A binder for this site on a DUF1273 family protein from Candidatus Borkfalkia has to solve a mixed chemical problem. The target's helices offer leucine, isoleucine and methionine to pack against, but these lie among charged side chains and next to a polar loop. Covering the greasy parts risks taking water away from polar groups, which then need new partners.

Target sequence: MKCALTGHRVLEKNFSLTALEEKLTEIIESGAGTFYCGMALGFDLACLGILASLKRERPLRLVACVPCADQSARYPYEMRRLYEELLEECDEKIVLHEHYEEGCMFERNRRMVDECDLVFAYLYAKRGGTYYTVRYAEKKGKRIIFY

Starting binder, a 94-residue minibinder: ESEARRQLRKIEAKVIKKFRGGKPISIDDLIKQLEKALKKVKNEEDKRFVEELLKAARKAKKGKYTPIFLFIFVIQYLKDYLKDDDDDDDDDDN

The predicted pose of the binder on its target:
């Protein structure tokens, strides 16, 4: 079973890494063995960091789905270091474009939803790219688990 | 601004300095500084936030999280928590 990760870039004050780890563990125990990550700041990298840790104890496959090869160019220095470290933990890397192109983030999000059986979402506002992705997943009849 | 939040700003500065060519802060030092912040909290929101950072730091001390993941996450988590203006979450990169 394949799970796509989608979520806001800003983690709200009530966000908990402990709660996130518990939820990811439940999803794994329900049969998810493969996780798709869009490598965005916030929820994506938090999930991937925990999954990389869990992979040391469990058979997990991690897939990076990158909208463009230069995705991290505008990330803060510290976050680029984390990005590169976590990218090394991925078993597969899907790169849609060499450079940024208009709409490549939506294209990446649709690709992840299309390839997965399940979506795990961190959605606290009904607007923006995360909301679009959740609506797309609903249209495609995918099961959605919320953080 | 509360004493707890001033302590959290000091922690943020120390962790950023580690990545900007400053002296490294240890996981033990981070835990100690977070415990100081916890003693200063006056409300449940700040208490929960500090307790979550402490849990993450203690997991890293046990080897469950890498130090680089911990420190980078702490920077992002503190930056977001201490931010007064943050309505840019509608970006399309997820």
């Amino acid at each position: 079973m394949k799970c796509a990760l989608t979520g806001h870039r800003v983690l709200e004050k009530n966000f908990s890494l402990t709660a996130l780890e518990e939820k990811l563990t439940e999803i794994i125990e329900s049969g998810a063995g493969t996780f798709y990550c869009g490598m965005a700041l916030g929820f994506d990298l938090a999930c991937l960091g925990i999954l990389a840790s869990l992979k040391r104890e469990r058979p997990l496959r991690l897939v990076a789905c990158v909208p463009c090869a230069d995705q991290s160019a505008r990330y803060p220095y510290e976050m680029r270091r984390l990005y590169e470290e976590l990218l090394e933990e991925c078993d597969e890397k899907i790169v849609l474009h060499e450079h940024y192109e208009e709409g490549c983030m939506f294209e990446r999000n649709r690709r992840m939803v299309d390839e997965c059986d399940l979506v795990f979402a961190y959605l606290y506002a009904k607007r923006g790219g995360t909301y679009y992705t959740v609506r797309y997943a609903e249209k495609k009849g995918k099961r959605i688990i919320f953080y | 601004e509360s004493e707890a939040r001033r302590q959290l700003r000091k922690i943020e500065a120390k962790v950023i300095k580690k990545f900007r060519g400053g002296k490294p802060i240890s996981i033990d030092d981070l835990i100690k500084q977070l415990e100081k912040a916890l003693k200063k909290v006056k409300n449940e929101e700040d208490k929960r936030f500090v307790e979550e950072l402490l849990k993450a730091a203690r997991k890293a001390k046990k080897g469950k999280y890498t130090p680089i993941f911990l420190f980078i996450f702490v920077i992002q988590y503190l930056k977001d928590y201490l931010k007064d203006d943050d309505d840019d979450d509608d970006d399309d990169d997820n």

Every structure here is computed, and each outcome is a prediction model's rating of the interface, so nothing has been measured. Replacements are always in the binder, and each design is compared with the baseline, meaning the best one so far.

The first design is Lys64Trp/Thr66Ser, in the loop before binder helix 4. Lys64 forms a salt bridge with target Glu57 and a backbone hydrogen bond to Ser53, while Thr66 has no steady partner. The pair is superior by the score and becomes the baseline. Trp64 lies against target Glu21, Ser53, Leu54 and Glu57, hydrogen bonds to Glu21, and makes backbone bonds to Ser53 and Arg56. Ser66 bonds to target Glu85. A broad ring with its own donor plausibly suits this partly greasy, partly acidic patch, though either replacement could be responsible.

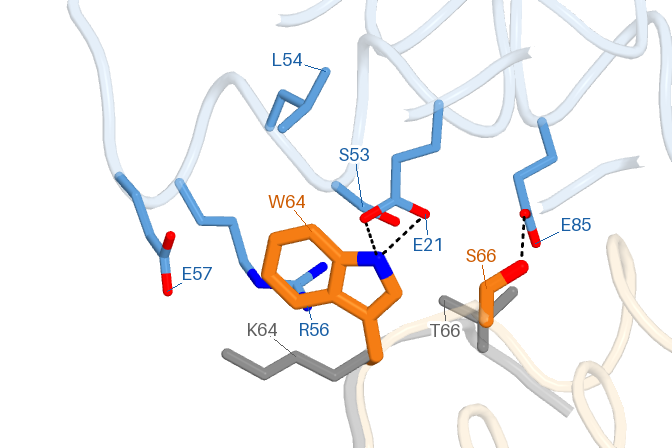
Lys64Trp/Thr66Ser by target Glu21, Ser53, Leu54, Arg56, Glu57 and Glu85, with old side chains gray, new ones orange and target residues blue. Each close-up shows one of several predicted models, with close polar atoms joined by dashes; the text counts only contacts that most of the models share.

Next comes Tyr65Met/Tyr81Phe/Lys83Leu/Asp93Asn. Tyr65 touches target Leu17 and hydrogen bonds to Glu21, Tyr81 rests on target Lys13, and Lys83 grazes Val10. In the acidic tail, Asp93 meets target His8, Arg9 and the Gly129 backbone. By the score this design is far inferior. The model cannot place it reliably, so there are no new contacts to read. Methionine's inability to replace the tyrosine's bond to Glu21 is one possible cause.

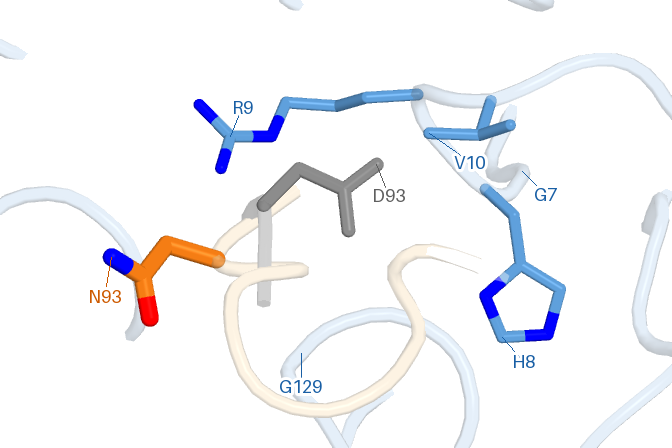
Asp93Asn with target Gly7, His8, Arg9, Val10 and Gly129.

In Arg20Tyr/Ile68Met/Asp80Glu/Tyr81Phe, the outgoing Arg20 of helix 1 pairs with target Glu78. On helix 4, Ile68 packs against target Leu82 and Glu85, Asp80 meets Val10 and the Leu11 backbone, and Tyr81 touches Lys13. The result is superior by the score, and all four carry forward. Tyr20 hydrogen bonds to Glu78, and Met68 extends its packing to target Arg81, while Glu80 and Phe81 only brush the target's loop. Flexible methionine may fit well along the carbon stems of charged residues. Phe81 also appeared in the previous design, so it is unlikely to explain that setback alone.

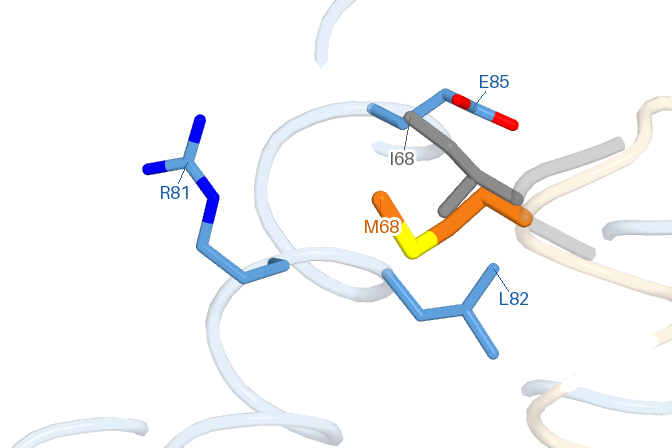
Ile68Met with target Arg81, Leu82 and Glu85.

Phe19Lys/Glu52Ala/Gln76Glu/Glu80Asp touches three binder helices. Phe19 packs on target Glu78, Glu52 hydrogen bonds to Ser16 and Thr18, Gln76 lies on Met79, and Glu80 skims the loop from Val10 to Lys13. The score rates it far inferior, and no dependable binding arrangement emerges. Asp80 was present in earlier baselines, which points toward the other three. Alanine cannot make the side-chain bonds of Glu52, and a charge beside the target's methionine may be costly.

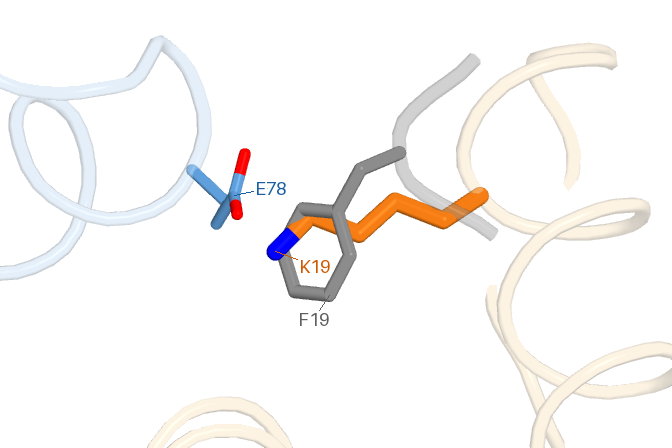
Phe19Lys by target Glu78, with the variant laid onto the earlier design's pose.

Trp64Lys/Ile72Ala removes the ring spanning target Glu21 to Glu57 and shortens a helix 4 residue that touches target Glu78, Met79 and Leu82. The score is essentially unchanged, and the baseline stays. Lys64 keeps only the backbone bonds, and Ala72 touches only Leu82. Meanwhile binder Phe19, Tyr65 and Phe73 pick up target Tyr77, Ile50 and Leu11, respectively. These small gains may offset the lost packing.

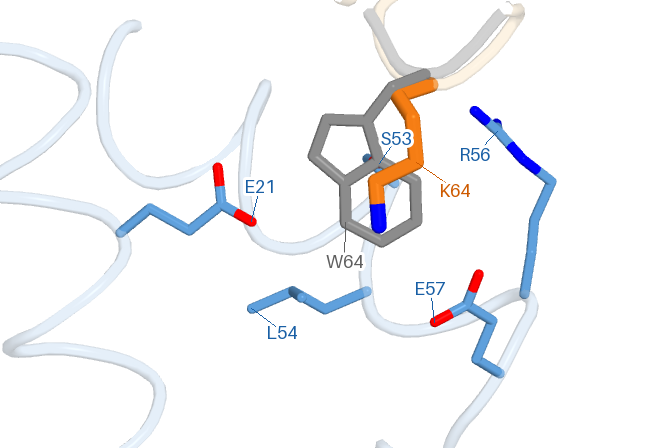
Trp64Lys with target Glu21, Ser53, Leu54, Arg56 and Glu57.

Trp64Lys/Phe73His gives up the same ring and replaces a phenylalanine resting on target Leu17. This combination is inferior by the score. His73 still touches Leu17, and Lys64 regains its salt bridge to target Glu57, but the tryptophan's packing and Glu21 bond are gone. Since the two lysine designs differ at positions 72 and 73, the cost cannot be assigned to position 64 alone.

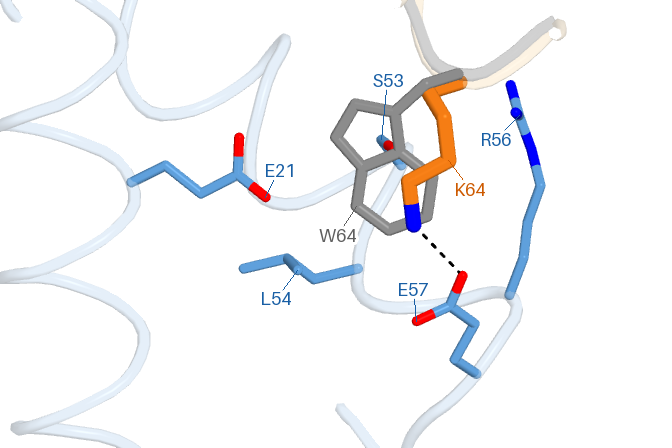
Trp64Lys among target Glu21, Ser53, Leu54, Arg56 and Glu57.

The next design is Gly63Met/Trp64Tyr/Glu80Leu/Asn94Thr. Gly63 makes a backbone bond to target Arg56, Trp64 covers its usual patch, Glu80 skims the target's loop, and terminal Asn94 bonds to target Thr6, Arg108 and Thr130. It comes out far inferior by the score. The binder shifts, with Met63 taking over the packing on Glu21 and Leu54 and Tyr64 left with a backbone bond to Arg56. Leu80 meets target Lys13 and Thr94 has no steady partner. Binder Glu52 and Tyr65 lose their hydrogen bonds. Glycine may allow a loop shape that seats its neighbours properly.

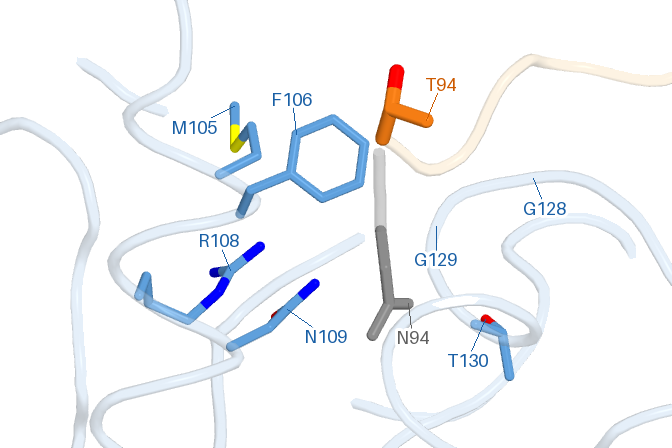
Asn94Thr with target Met105, Phe106, Arg108, Asn109 and Gly128 to Thr130.

In Phe73His/Tyr77Gln/Asp84Ala/Asp88Glu, Phe73 starts on target Leu17, while binder Tyr77 packs on Phe15 and bonds to the backbones of Lys13 and Phe15. Asp84 has no steady contact and Asp88 grazes target Val10. This set is superior by the score and is the new baseline. His73 keeps Leu17, Gln77 bonds to the backbone of target Glu12, and Ala84 and Glu88 have no lasting partners. The contacts do not explain the gain well, although smaller polar side chains may suit the loop's exposed backbone. Histidine is evidently acceptable at 73 in this setting, with Trp64 in place.

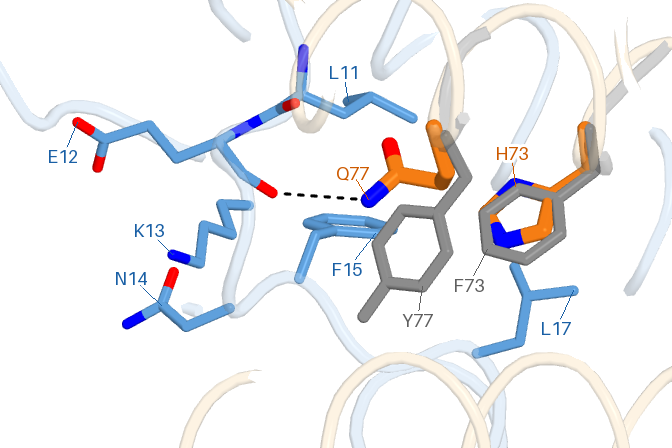
Tyr77Gln and Phe73His by target Leu11 to Phe15 and Leu17.

Then comes Phe19Val/Lys23Glu/Glu52Asn/Ile72Ala. Phe19 touches target Glu78, Lys23 has no steady partner, Glu52 bonds to target Ser16, and Ile72 lies on Glu78, Met79 and Leu82. The score finds it superior, so these four join the baseline. Val19 packs on target Tyr77 and makes a backbone bond to Arg81. Asn52 bonds to the backbone of target Asn14 and rests on Ser16, while Glu23 stays free. Ala72 reaches all three of the isoleucine's partners, and binder Phe49 and Ala56 gain target Lys13 and Leu17. Less bulk may let the helices settle closer, though no single replacement can be credited.

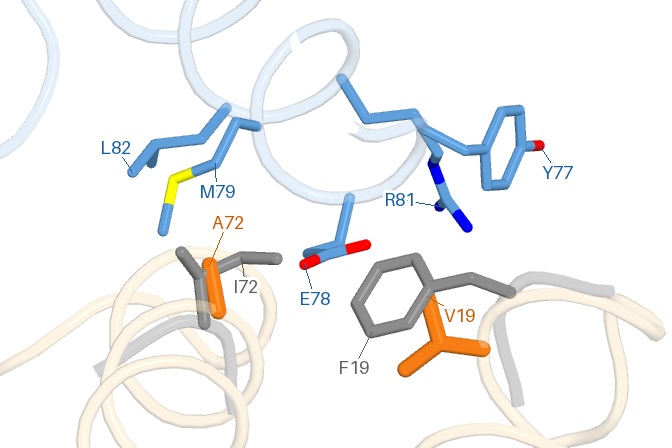
Ile72Ala and Phe19Val with target Tyr77, Glu78, Met79, Arg81 and Leu82.

Arg48Glu/Ala56Asp/Tyr65Trp/Ala84Ile changes two residues without steady contacts, Arg48 and Ala84. It also changes Ala56, on target Leu17, and Tyr65, which packs against and bonds to target Glu21. The design is inferior by the score. Asp56 adds hydrogen bonds to target Leu17 and Thr18, and Trp65 covers both while keeping the Glu21 bond. Glu48 just reaches target Asn14 and Ile84 remains free. However, binder Trp64 loses its packing on Ser53 and Leu54. Crowding by the second tryptophan, or a charge against leucine, could outweigh the additions.

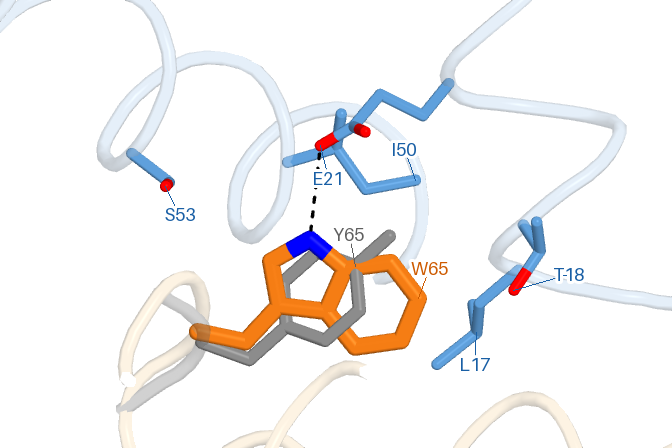
Tyr65Trp with target Leu17, Thr18, Glu21, Ile50 and Ser53.

With Lys59Leu/Ala72Leu/Glu80Asp/Ala84Leu, the outgoing Lys59 packs on target Thr18 and forms a salt bridge with Glu21. Ala72 touches target Glu78, Met79 and Leu82, Glu80 touches Val10, and Ala84 is free. Here the score gives an inferior result. Leu59 loses the bridge and hardly reaches Thr18, and Leu72, despite its size, loses Met79. Asp80 adds a bond to the backbone of target Leu11, while Leu84 finds no partner. The missing charge pair and extra bulk at 72 are both plausible costs.

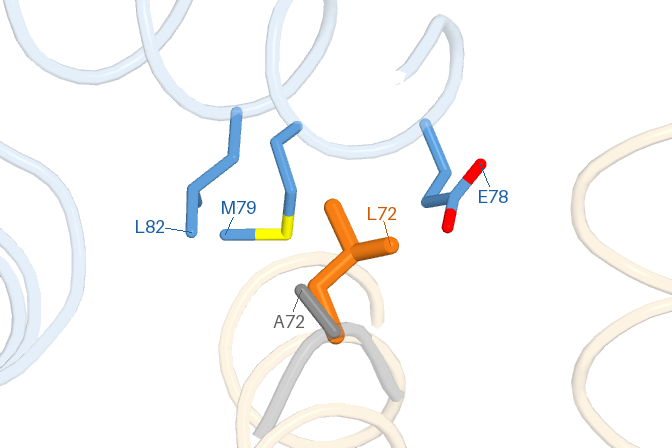
Ala72Leu with target Glu78, Met79 and Leu82.

Phe49Gln/Tyr65Leu/Met68Trp/Asp91Tyr replaces the residues that touch target Lys13, Glu21 and the Glu78 and Arg81 pair, respectively, plus a tail aspartate with no steady contact. It is far inferior by the score. Gln49 stays on Lys13, Trp68 spreads over target Tyr77, Glu78, Arg81 and Leu82, and Tyr91 finds Arg127. Leu65 makes only glancing contacts, and binder Trp64 also loses its bond to Glu21. Losing both aromatic donors to that carboxylate probably matters more than the added surface.

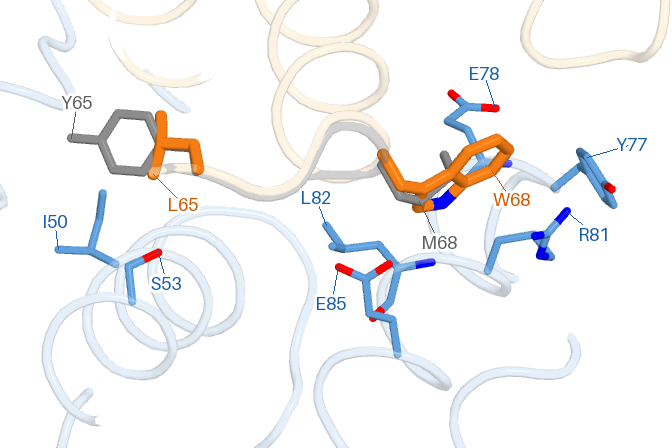
Met68Trp and Tyr65Leu with target Ile50, Ser53, Tyr77, Glu78, Arg81, Leu82 and Glu85.

In Arg48Met/Asn52His/Gly63Trp/Met68Ser, Arg48 starts without a partner, Asn52 meets target Asn14 and Ser16, Gly63 bonds to Arg56, and Met68 lies on Glu78 and Arg81. Against the baseline, its score is far inferior. Met48 stays free, His52 covers target Asn14 to Ser16, and Trp63 retains the backbone bond without adding packing. Ser68 trades its packing for a bond to target Glu85, and binder Tyr20 loses Glu78. Thinner coverage of that target helix, or a strained loop at 63, may be responsible.

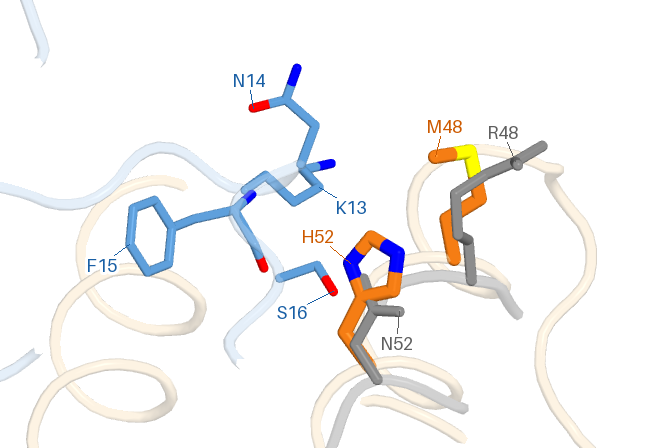
Asn52His and Arg48Met with target Lys13, Asn14, Phe15 and Ser16.

Lys55Gly/Met68Leu changes a helix 3 lysine that grazes target Thr18 and the methionine on Glu78 and Arg81. The score barely moves, and the baseline is kept. Gly55 has no steady contact, and Leu68 packs on target Arg81, Leu82 and Glu85. This suggests that Lys55 contributes little and that another medium-sized hydrophobic residue can serve at 68.

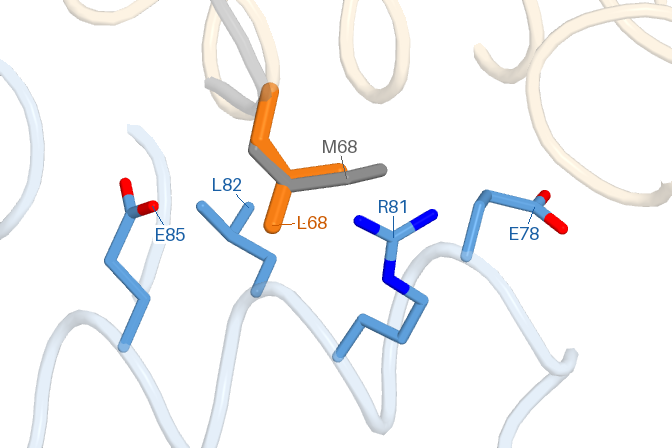
Met68Leu with target Glu78, Arg81, Leu82 and Glu85.

Another design is Tyr20Met/Phe49Glu/Ser66Ile/Ile75Met. Tyr20 packs on target Tyr77 and Glu78 and bonds to the latter. Phe49 touches target Lys13, Ser66 bonds to Glu85, and Ile75 rests on Glu78. By the score the outcome is far inferior, with the binder's placement left uncertain. Removing two hydroxyls that partner target glutamates is a reasonable suspect, but there is no reliable structure to confirm it.

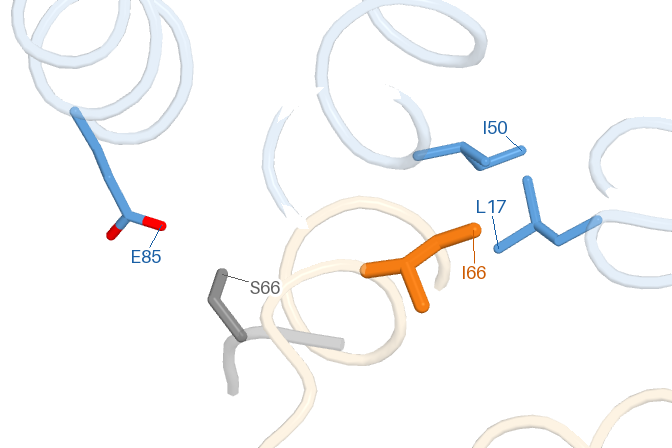
Ser66Ile with target Leu17, Ile50 and Glu85, the variant laid onto the earlier design's pose.

The best design overall is therefore the baseline reached with Phe19Val/Lys23Glu/Glu52Asn/Ile72Ala, which retains the three earlier accepted sets. It is far superior to the start by the score, and its interface is predicted with confidence.

Final sequence: ESEARRQLRKIEAKVIKKVYGGEPISIDDLIKQLEKALKKVKNEEDKRFVENLLKAARKAKKGWYSPMFLFAHVIQQLKEFLKADDDEDDDDDN

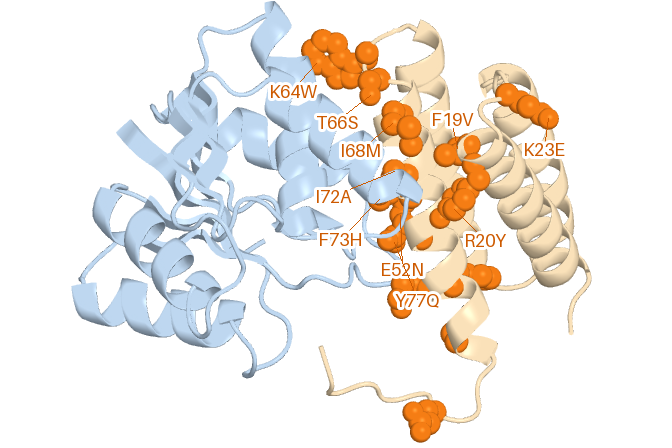
The whole final complex, with the target pale blue, the binder pale orange and side chains that differ from the start as orange spheres.

The predictions favor a compact hydrophobic centre bordered by hydrogen bond donors, with the caution that every replacement was tested alongside others. Binder Phe69, never varied, fills that centre against target Leu17, Ala46, Gly49, Ile50 and Leu82. Around it, the favored choices are small residues at binder 56 and 72 and a medium hydrophobic one at 68. The target's glutamates are best met by binder Trp64, Tyr65 and Lys59 at Glu21, Tyr20 at Glu78, and Ser66 at Glu85. Near the target's polar loop, the best design uses neutral polar side chains at binder 52, 73, 76 and 77. Its acidic tail makes no steady contact.

The predictions argue against replacing binder Gly63 with a large residue, enlarging Tyr65, going very large or very small at 68, and swapping the glutamates' partners for purely greasy side chains. Extra contacts are not expected to strengthen binding when they displace these interactions.